# Shaping a minibinder against a YCII-related protein

A tryptophan on a short helix marks one end of the site considered here, on a YCII-related domain-containing protein from Actinomycetes. Beyond it, the surface runs along a longer helix, where leucines mingle with charged side chains, and across neighboring strands. The binder is a helical protein of 89 residues.

Target sequence: MKYLILIQSNPQSLAVWETLTEQQRTDFGLGHLRLTEEMRETGVLVASEGLGDPALATQVSVRDGETITSDGPFAEVKEHLAGFYLIDVADLGEAVAWAAKTPDAAYTRVEVRPVLDMSGWEF

Starting binder: SEEELERRIRDVIAALIERGVISEGDEDLIEFVELGIRLNPSLRTFDEALSFAIRLLAEVGVSAAYELLTEEEREIPFSPDRLMSAINQ

Folding the sequences together gives this model.
Amino acid sequence: MKYLILIQSNPQSLAVWETLTEQQRTDFGLGHLRLTEEMRETGVLVASEGLGDPALATQVSVRDGETITSDGPFAEVKEHLAGFYLIDVADLGEAVAWAAKTPDAAYTRVEVRPVLDMSGWEF
Amino acid sequence: SEEELERRIRDVIAALIERGVISEGDEDLIEFVELGIRLNPSLRTFDEALSFAIRLLAEVGVSAAYELLTEEEREIPFSPDRLMSAINQ
């Protein structure tokens, strides 16, 4: 069964980052890299990515067949996806155990969300 | 190849030490650079891996690495997610 571990960025998590020492930030980065290596070695990692800063985002919509774009994040949005791990594990308990190993879980929180299995859907 | 990857990692670490960005005793920073390069196989050349390593070190607050960034690079907003961007290849 596939689960997403969602890493969120918000004003609180960014403020926490600003309080960290160089060593603590290094340990944070090493924690993610070591976790990724462990997931790969165990065979549970399907995909993972860190996302760019929301300031690098482009908003896209279509109106009357016209593509419209706007640079940067929408000003009122305070929660941004910072990264994710997509894992294939036996159950939610196993997914939670992996999520608990993220550095973010120690400082703030992370989200575990099941991926919908569409293969068995019938109409 | 694995051999070329190991050489690239050693050459990048040696260059960082020679430039005074890190020291031989900075075991965690050395591992951080090594693992970052290893988990990002899209870094195919010495120059790509070195630029990545400098950026990675600047993001955690290594001032000597930050000083090597261009003015344009320094203006890119920091985000913890950049520390994870090495992962899917």

All structures and effects on binding described here come from computer prediction, and none is measured. Each variant is compared with the parent, the best design up to that point, and its substitutions are kept only if it improves on that parent.

## Phe32→Asn

Phe32, on the binder's second helix, lies against target residues Thr26, Gly29, Leu30 and Leu33. Replacing it with asparagine is predicted to be severely damaging, and the model can no longer place the binder with confidence. A small polar amide is probably a poor cover for this largely nonpolar patch.

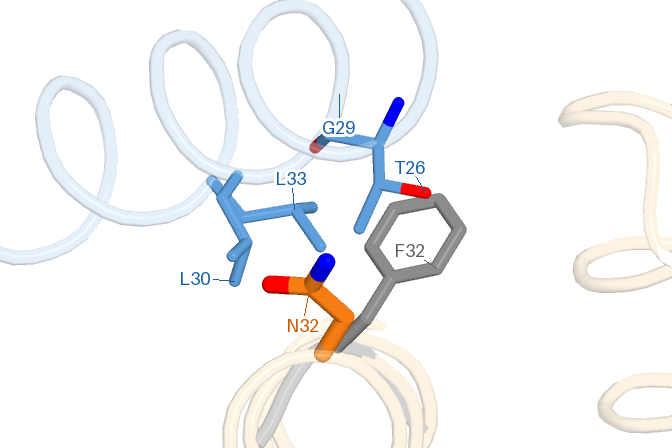
Phe32→Asn, overlaid on the parent's pose near Thr26, Gly29, Leu30 and Leu33, with the old side chain gray, the new one orange and target residues blue. In every panel, a dashed line is a polar contact in that particular model; only those that persist from model to model count as bonds in the text.

## Asp81→Thr

In the binder's sixth helix, Asp81 only grazes the target's Leu51, Asp53 and Ala82. Threonine is predicted to be tolerated, with no real change. It hydrogen-bonds to target Ser9 and rests on Ala82, but these contacts bring no evident advantage, and Asp81 stays.

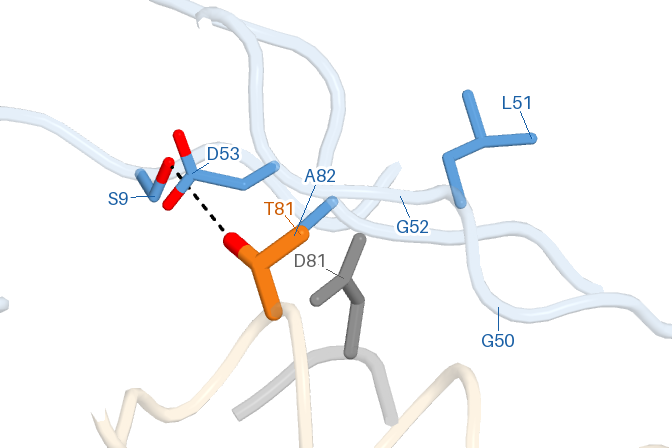
Asp81→Thr beside target Ser9, Ala82 and the stretch from Gly50 to Asp53.

## Val60→Thr

Val60, on the binder's third helix, packs against target Arg25 and Thr26. The threonine variant comes out behind in the prediction. Its side chain merely brushes Glu22 and Arg25. The two amino acids have nearly the same shape, so the likely cause is the exchange of a methyl group for a hydroxyl where nonpolar packing is useful.

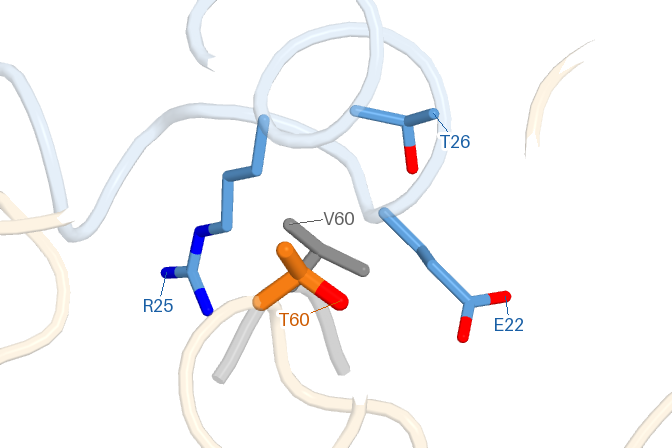
Val60→Thr with target Glu22, Arg25 and Thr26.

## Ser85→Ala

Ser85, in the binder's sixth helix, makes only glancing contact with target Gly50. Alanine here is predicted to improve binding. It sits lightly against Gly50, Leu51 and Gly52, contacts too faint to explain the gain. Alanine may stabilize the helix, or avoid the cost of shielding a hydroxyl from water. This variant becomes the parent.

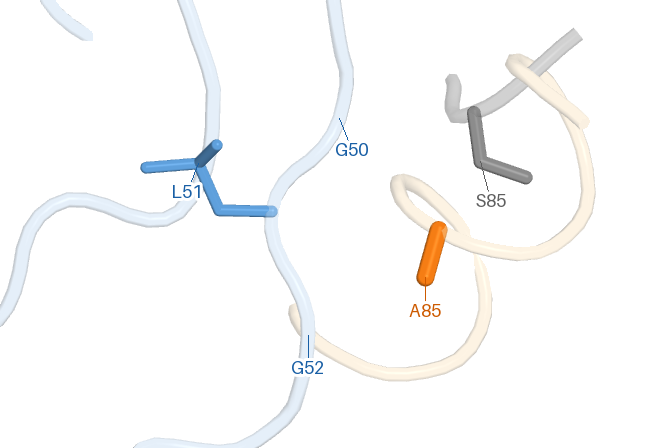
Ser85→Ala next to target Gly50, Leu51 and Gly52.

## Leu39→Gln

Further along the binder's second helix, Leu39 rests on target Leu33, Thr36 and Arg40. With glutamine, the design is about as likely to bind as before, by the model. The new side chain still packs on Leu33 and Thr36, and it hydrogen-bonds to Glu37 and the backbone of Leu33. These bonds may simply offset the loss of a hydrophobic group. The parent keeps its leucine.

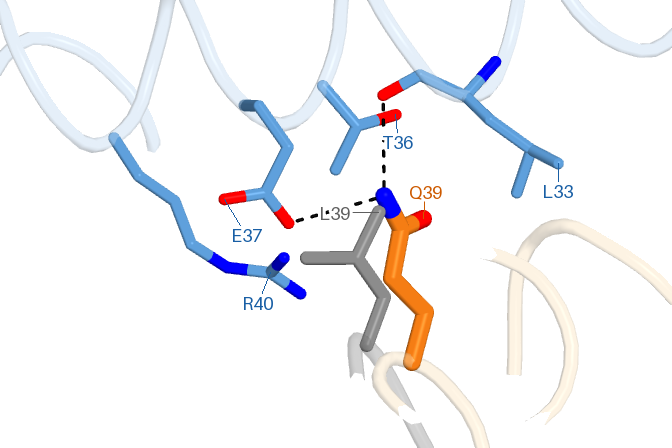
Leu39→Gln among target Leu33, Thr36, Glu37 and Arg40.

## Leu39→Trp/Asn88→Lys

This variant enlarges Leu39, with its contacts to target Leu33, Thr36 and Arg40, and also replaces Asn88, which lies on target Glu49 and Gly50. The result is a predicted loss.

Trp39 covers Leu33, Glu37 and Arg40 but leaves Thr36. Lys88 keeps the old contacts and hydrogen-bonds to the target's Thr36, Ser48 and Tyr85, while binder Met84 reaches target Ile7. The added contacts do not explain the outcome. A bulky ring or a partly buried charge could be costly, but the two substitutions cannot be judged separately.

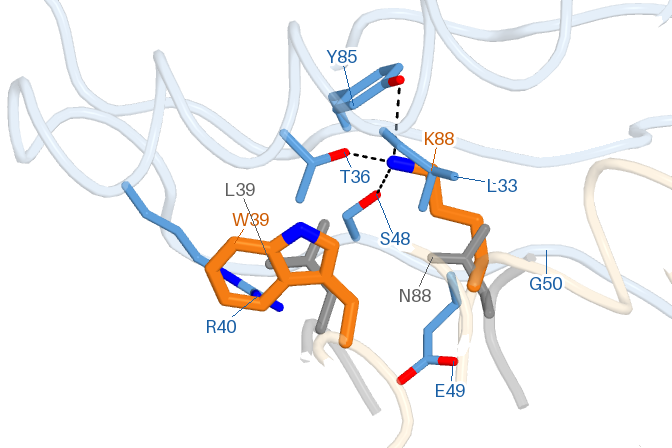
Leu39→Trp/Asn88→Lys with target Leu33, Thr36, Arg40, Ser48, Glu49, Gly50 and Tyr85.

## Pro80→Trp

Pro80, early in the binder's sixth helix, packs against target Leu14 and Trp17. Tryptophan is predicted to impair binding. It contacts Trp17 and Phe28 but gives up Leu14, and the backbone of binder Val62 gains a hydrogen bond to target Glu22. Proline is compact, rigid and well suited to the start of a helix, and an extra aromatic contact may not repay the loss of those qualities.

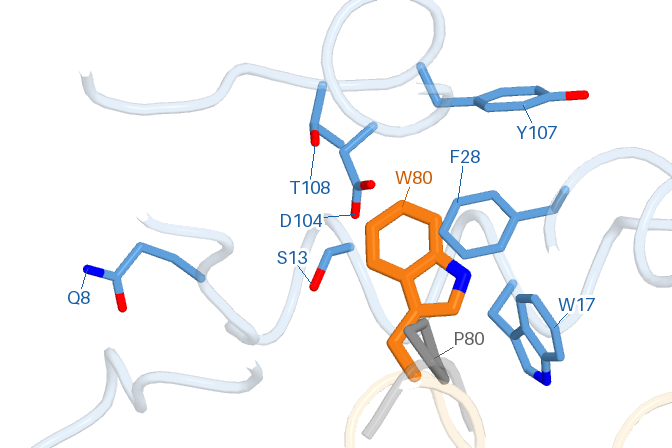
Pro80→Trp amid target residues including Ser13, Trp17, Phe28 and Tyr107.

## Phe32→Leu/Ser63→Pro

Phe32 spans target Thr26, Gly29, Leu30 and Leu33, whereas Ser63, in the binder's fourth helix, has no lasting contact with the target. Changing both is predicted to be tolerated, without a gain, so neither is kept. Leu32 holds all the old contacts except Thr26, and Pro63 just skims target Glu22. Set beside the asparagine result, this suggests that position 32 needs hydrophobic character more than an aromatic ring.

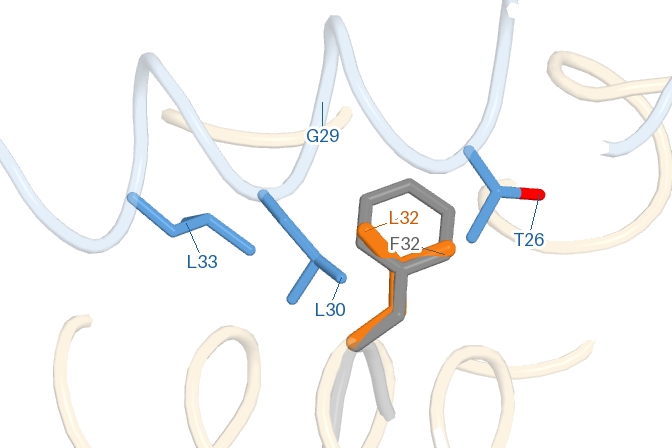
Phe32→Leu against target Thr26, Gly29, Leu30 and Leu33.

## Ala15→Glu/Ser63→Pro

Neither Ala15, on the binder's first helix, nor Ser63 touches the target consistently. The double variant comes out level with the parent in the prediction. Glu15 remains clear of the target and Pro63 again only brushes Glu22, which probably accounts for the lack of effect. The parent is unchanged.

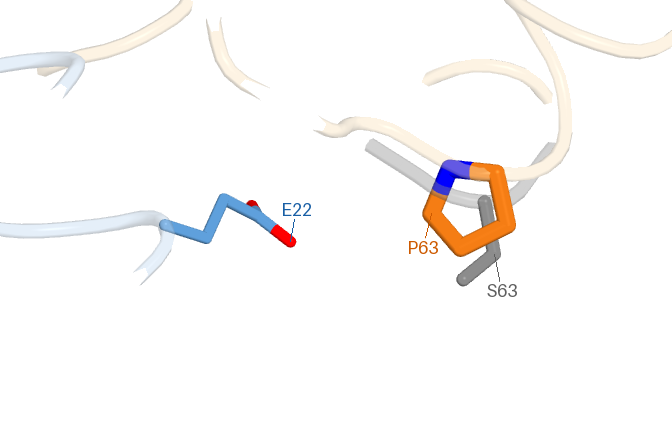
Ser63→Pro near target Glu22.

## Leu39→Gln/Arg44→Ser

Here the replacement of Leu39, which lies on target Leu33, Thr36 and Arg40, is joined by a change at Arg44, a binder loop residue with no stable target contact. The prediction shows neither gain nor loss. Gln39 again packs on Leu33 and Thr36 and bonds to the Leu33 backbone, while Ser44 stays out of the interface. The outcome matches that of glutamine alone, and the pair is not retained.

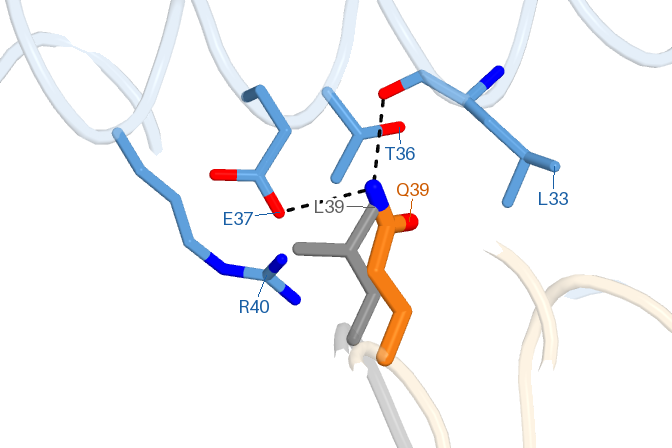
Leu39→Gln beside target Leu33, Thr36, Glu37 and Arg40.

## Asp28→Phe

Asp28, on the binder's second helix, hydrogen-bonds to target Gln23 and touches Leu30, but it also sits near the like charge of Asp27. Phenylalanine makes the design far less likely to bind, by the model. The ring lies on Gln23 and Asp27, without the hydrogen bond or the Leu30 contact, and binder Leu39 loses touch with target Thr36. Any relief of repulsion seems to be outweighed by placing a large nonpolar group on a polar surface.

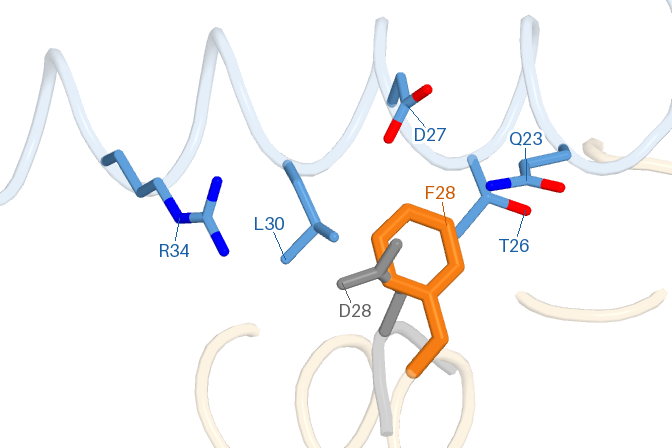
Asp28→Phe with target Gln23, Thr26, Asp27, Leu30 and Arg34.

## Phe32→Leu/Leu39→Gln

These substitutions both fall on the binder's second helix, where Phe32 covers target Thr26, Gly29, Leu30 and Leu33, and Leu39 meets Leu33, Thr36 and Arg40. The combination is predicted to be advantageous.

Leu32 now packs on Gly29 and Leu30. Gln39 lies on Leu33 and Thr36 and hydrogen-bonds to the Leu33 backbone. Each substitution appeared earlier in variants with no predicted benefit, so neither can take the credit alone. Perhaps the smaller residue at 32 lets the helix settle in a way that suits the glutamine, although the contacts do not establish this. Both join Ala85 in the new parent.

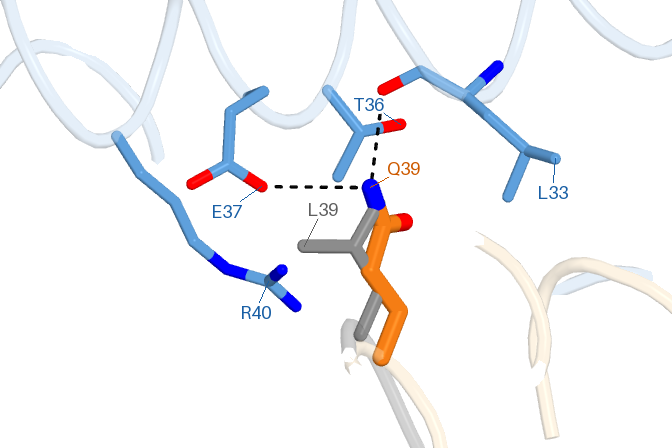
Leu39→Gln, from the Phe32→Leu/Leu39→Gln variant, with target Leu33, Thr36, Glu37 and Arg40.

## Glu31→Arg

The binder's Glu31 rests on target Leu30 and forms a salt bridge with Arg34. Reversing its charge is predicted to be damaging. Arg31 keeps the Leu30 contact but brings a positive charge close to Arg34, so the likely cause is an attraction turned into a repulsion.

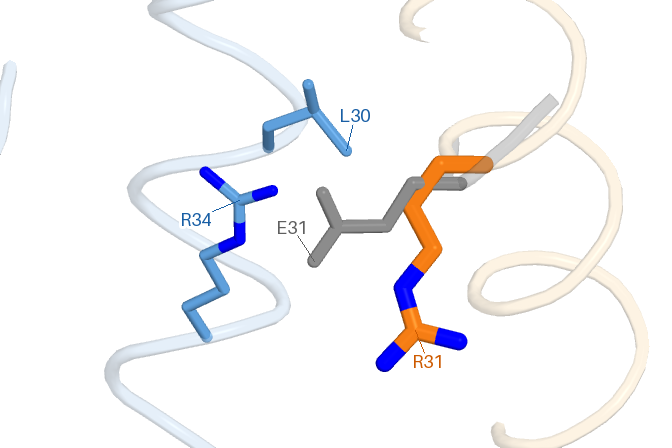
Glu31→Arg facing target Leu30 and Arg34.

## Leu35→Tyr

Leu35, in the middle of the binder's second helix, packs against target Leu33. Tyrosine brings a large predicted loss. It still touches Leu33, extends to Arg34 and hydrogen-bonds to Glu37, so lost contacts are not the explanation. The longer, stiffer side chain may keep the two helices from seating closely.

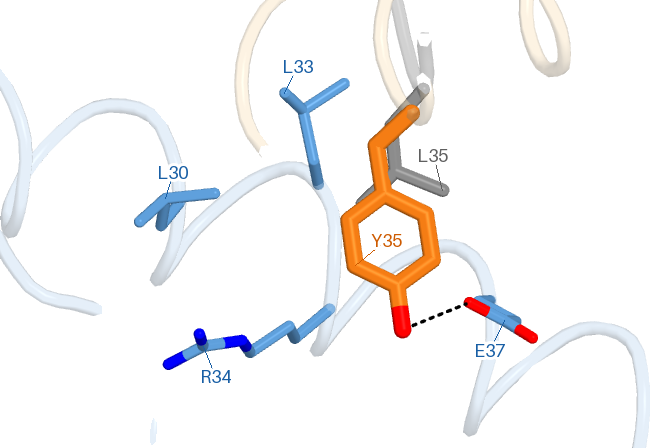
Leu35→Tyr among target Leu30, Leu33, Arg34 and Glu37.

## Leu29→Phe

The binder's Leu29 lies on target Thr26. With phenylalanine in its place, the variant falls behind the parent in the prediction. The ring keeps Thr26 and also reaches Glu22. The reason is uncertain, but a charged glutamate offers little to an aromatic face, and the extra bulk may fit poorly.

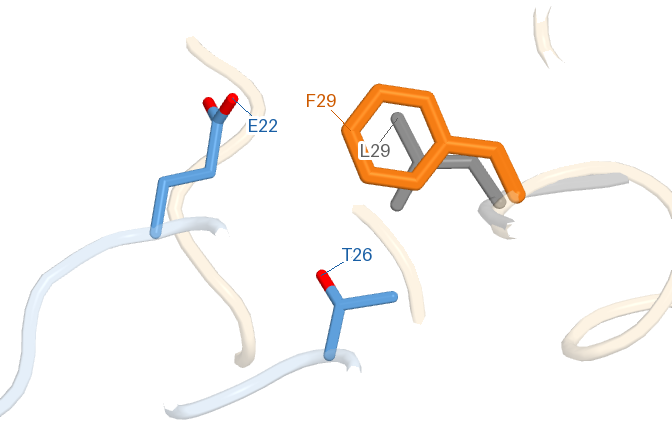
Leu29→Phe near target Glu22 and Thr26.

## Gln39→Asp

In the parent, Gln39 packs on target Leu33 and Thr36 and donates a hydrogen bond to the Leu33 backbone. Aspartate is predicted to impair binding. It stays on Leu33 and forms a salt bridge with Arg40, but loses Thr36 and the backbone bond. An exposed ion pair may be too little compensation for a short, charged group beside a leucine.

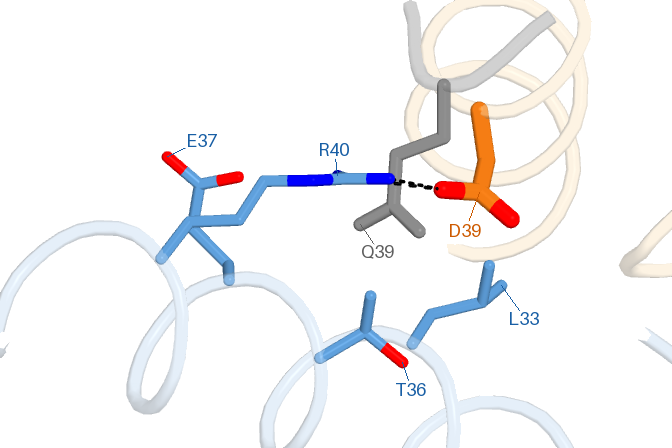
Gln39→Asp with target Leu33, Thr36, Glu37 and Arg40.

## Gln39→Leu/Met84→Tyr

This variant returns Gln39, which is bonded to the backbone of target Leu33, to leucine. It also replaces Met84, which lies against target His32 and Gly50. It is less likely to bind than the parent, by the model.

Leu39 packs on Leu33, Thr36 and Arg40. Tyr84 contacts the target's Ile7, Phe28, His32 and Ala82 and hydrogen-bonds to Asp104, while binder Leu83 loses target Gly29. The tyrosine may displace its own helix, or the reversion may undo the benefit of pairing Gln39 with Leu32. This variant cannot distinguish the two.

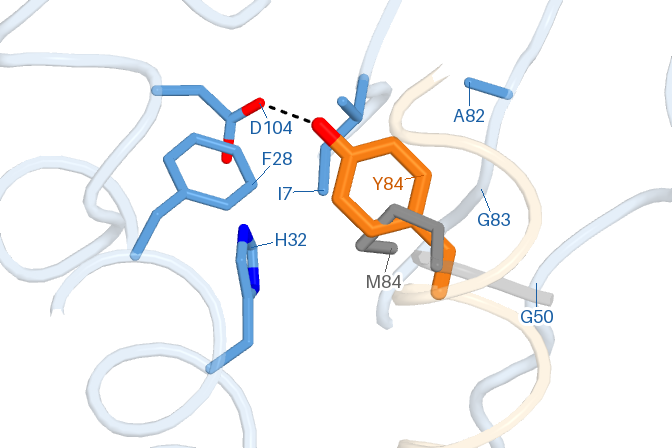
Met84→Tyr surrounded by target residues including Ile7, Phe28, His32, Ala82 and Asp104.

## Gln39→Lys

Lysine offers a long, positively charged alternative to Gln39, with its packing on target Leu33 and Thr36 and its backbone hydrogen bond. The outcome is a predicted loss. Lys39 preserves the packing, but lacks the bond and approaches the like charge of Arg40. Since aspartate also fares worse, this position appears to prefer an uncharged side chain.

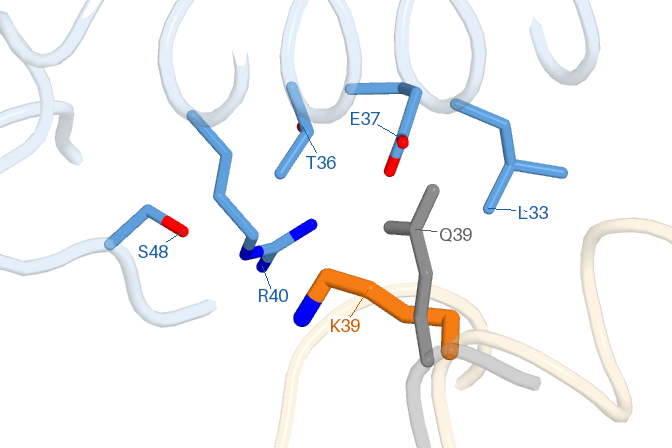
Gln39→Lys with target Leu33, Thr36, Glu37, Arg40 and Ser48.

## The resulting design

The best design carries Phe32→Leu/Leu39→Gln/Ser85→Ala. It comes out far ahead of the starting binder in the prediction, and its interface is modelled with confidence.

Final binder: SEEELERRIRDVIAALIERGVISEGDEDLIELVELGIRQNPSLRTFDEALSFAIRLLAEVGVSAAYELLTEEEREIPFSPDRLMAAINQ

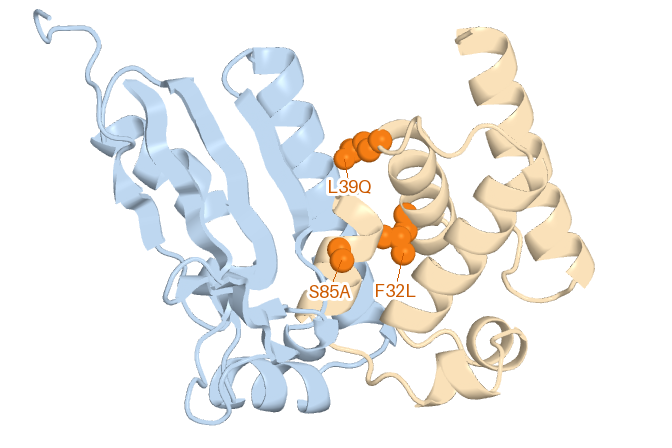
The final complex, with the target pale blue, the binder pale orange and the side chains that differ from the start as orange spheres.

## What this target asks of a binder

The predictions favor moderately sized nonpolar side chains along the target helix from Thr26 to Leu33, supplied by binder Leu29, Leu32, Leu35 and Val60. Polar replacements at 32 and 60 are disfavored, as are aromatic rings at 29 and 35. Around this core, the model prefers Asp28 bonded to target Gln23, Glu31 paired with target Arg34, and an uncharged residue at 39, with glutamine doing best alongside Leu32.

The binder's sixth helix supplies the other part of the modelled interface. Pro80 and Leu83 lie on target Trp17 and Phe28, Met84 on His32 and Gly50, Ile87 on Gly29 and Leu33, and Asn88 on Glu49 and Gly50. Here the predictions favor proline over tryptophan at 80 and alanine over serine at 85, and they accept either aspartate or threonine at 81.

The changes to avoid, by the model, are bulky aromatic substitutions, positive charge facing the target's Arg34 or Arg40, and negative charge at binder position 39. An added hydrogen bond or salt bridge is not enough to make a substitution favorable, since several variants gain one and still come out behind in the prediction.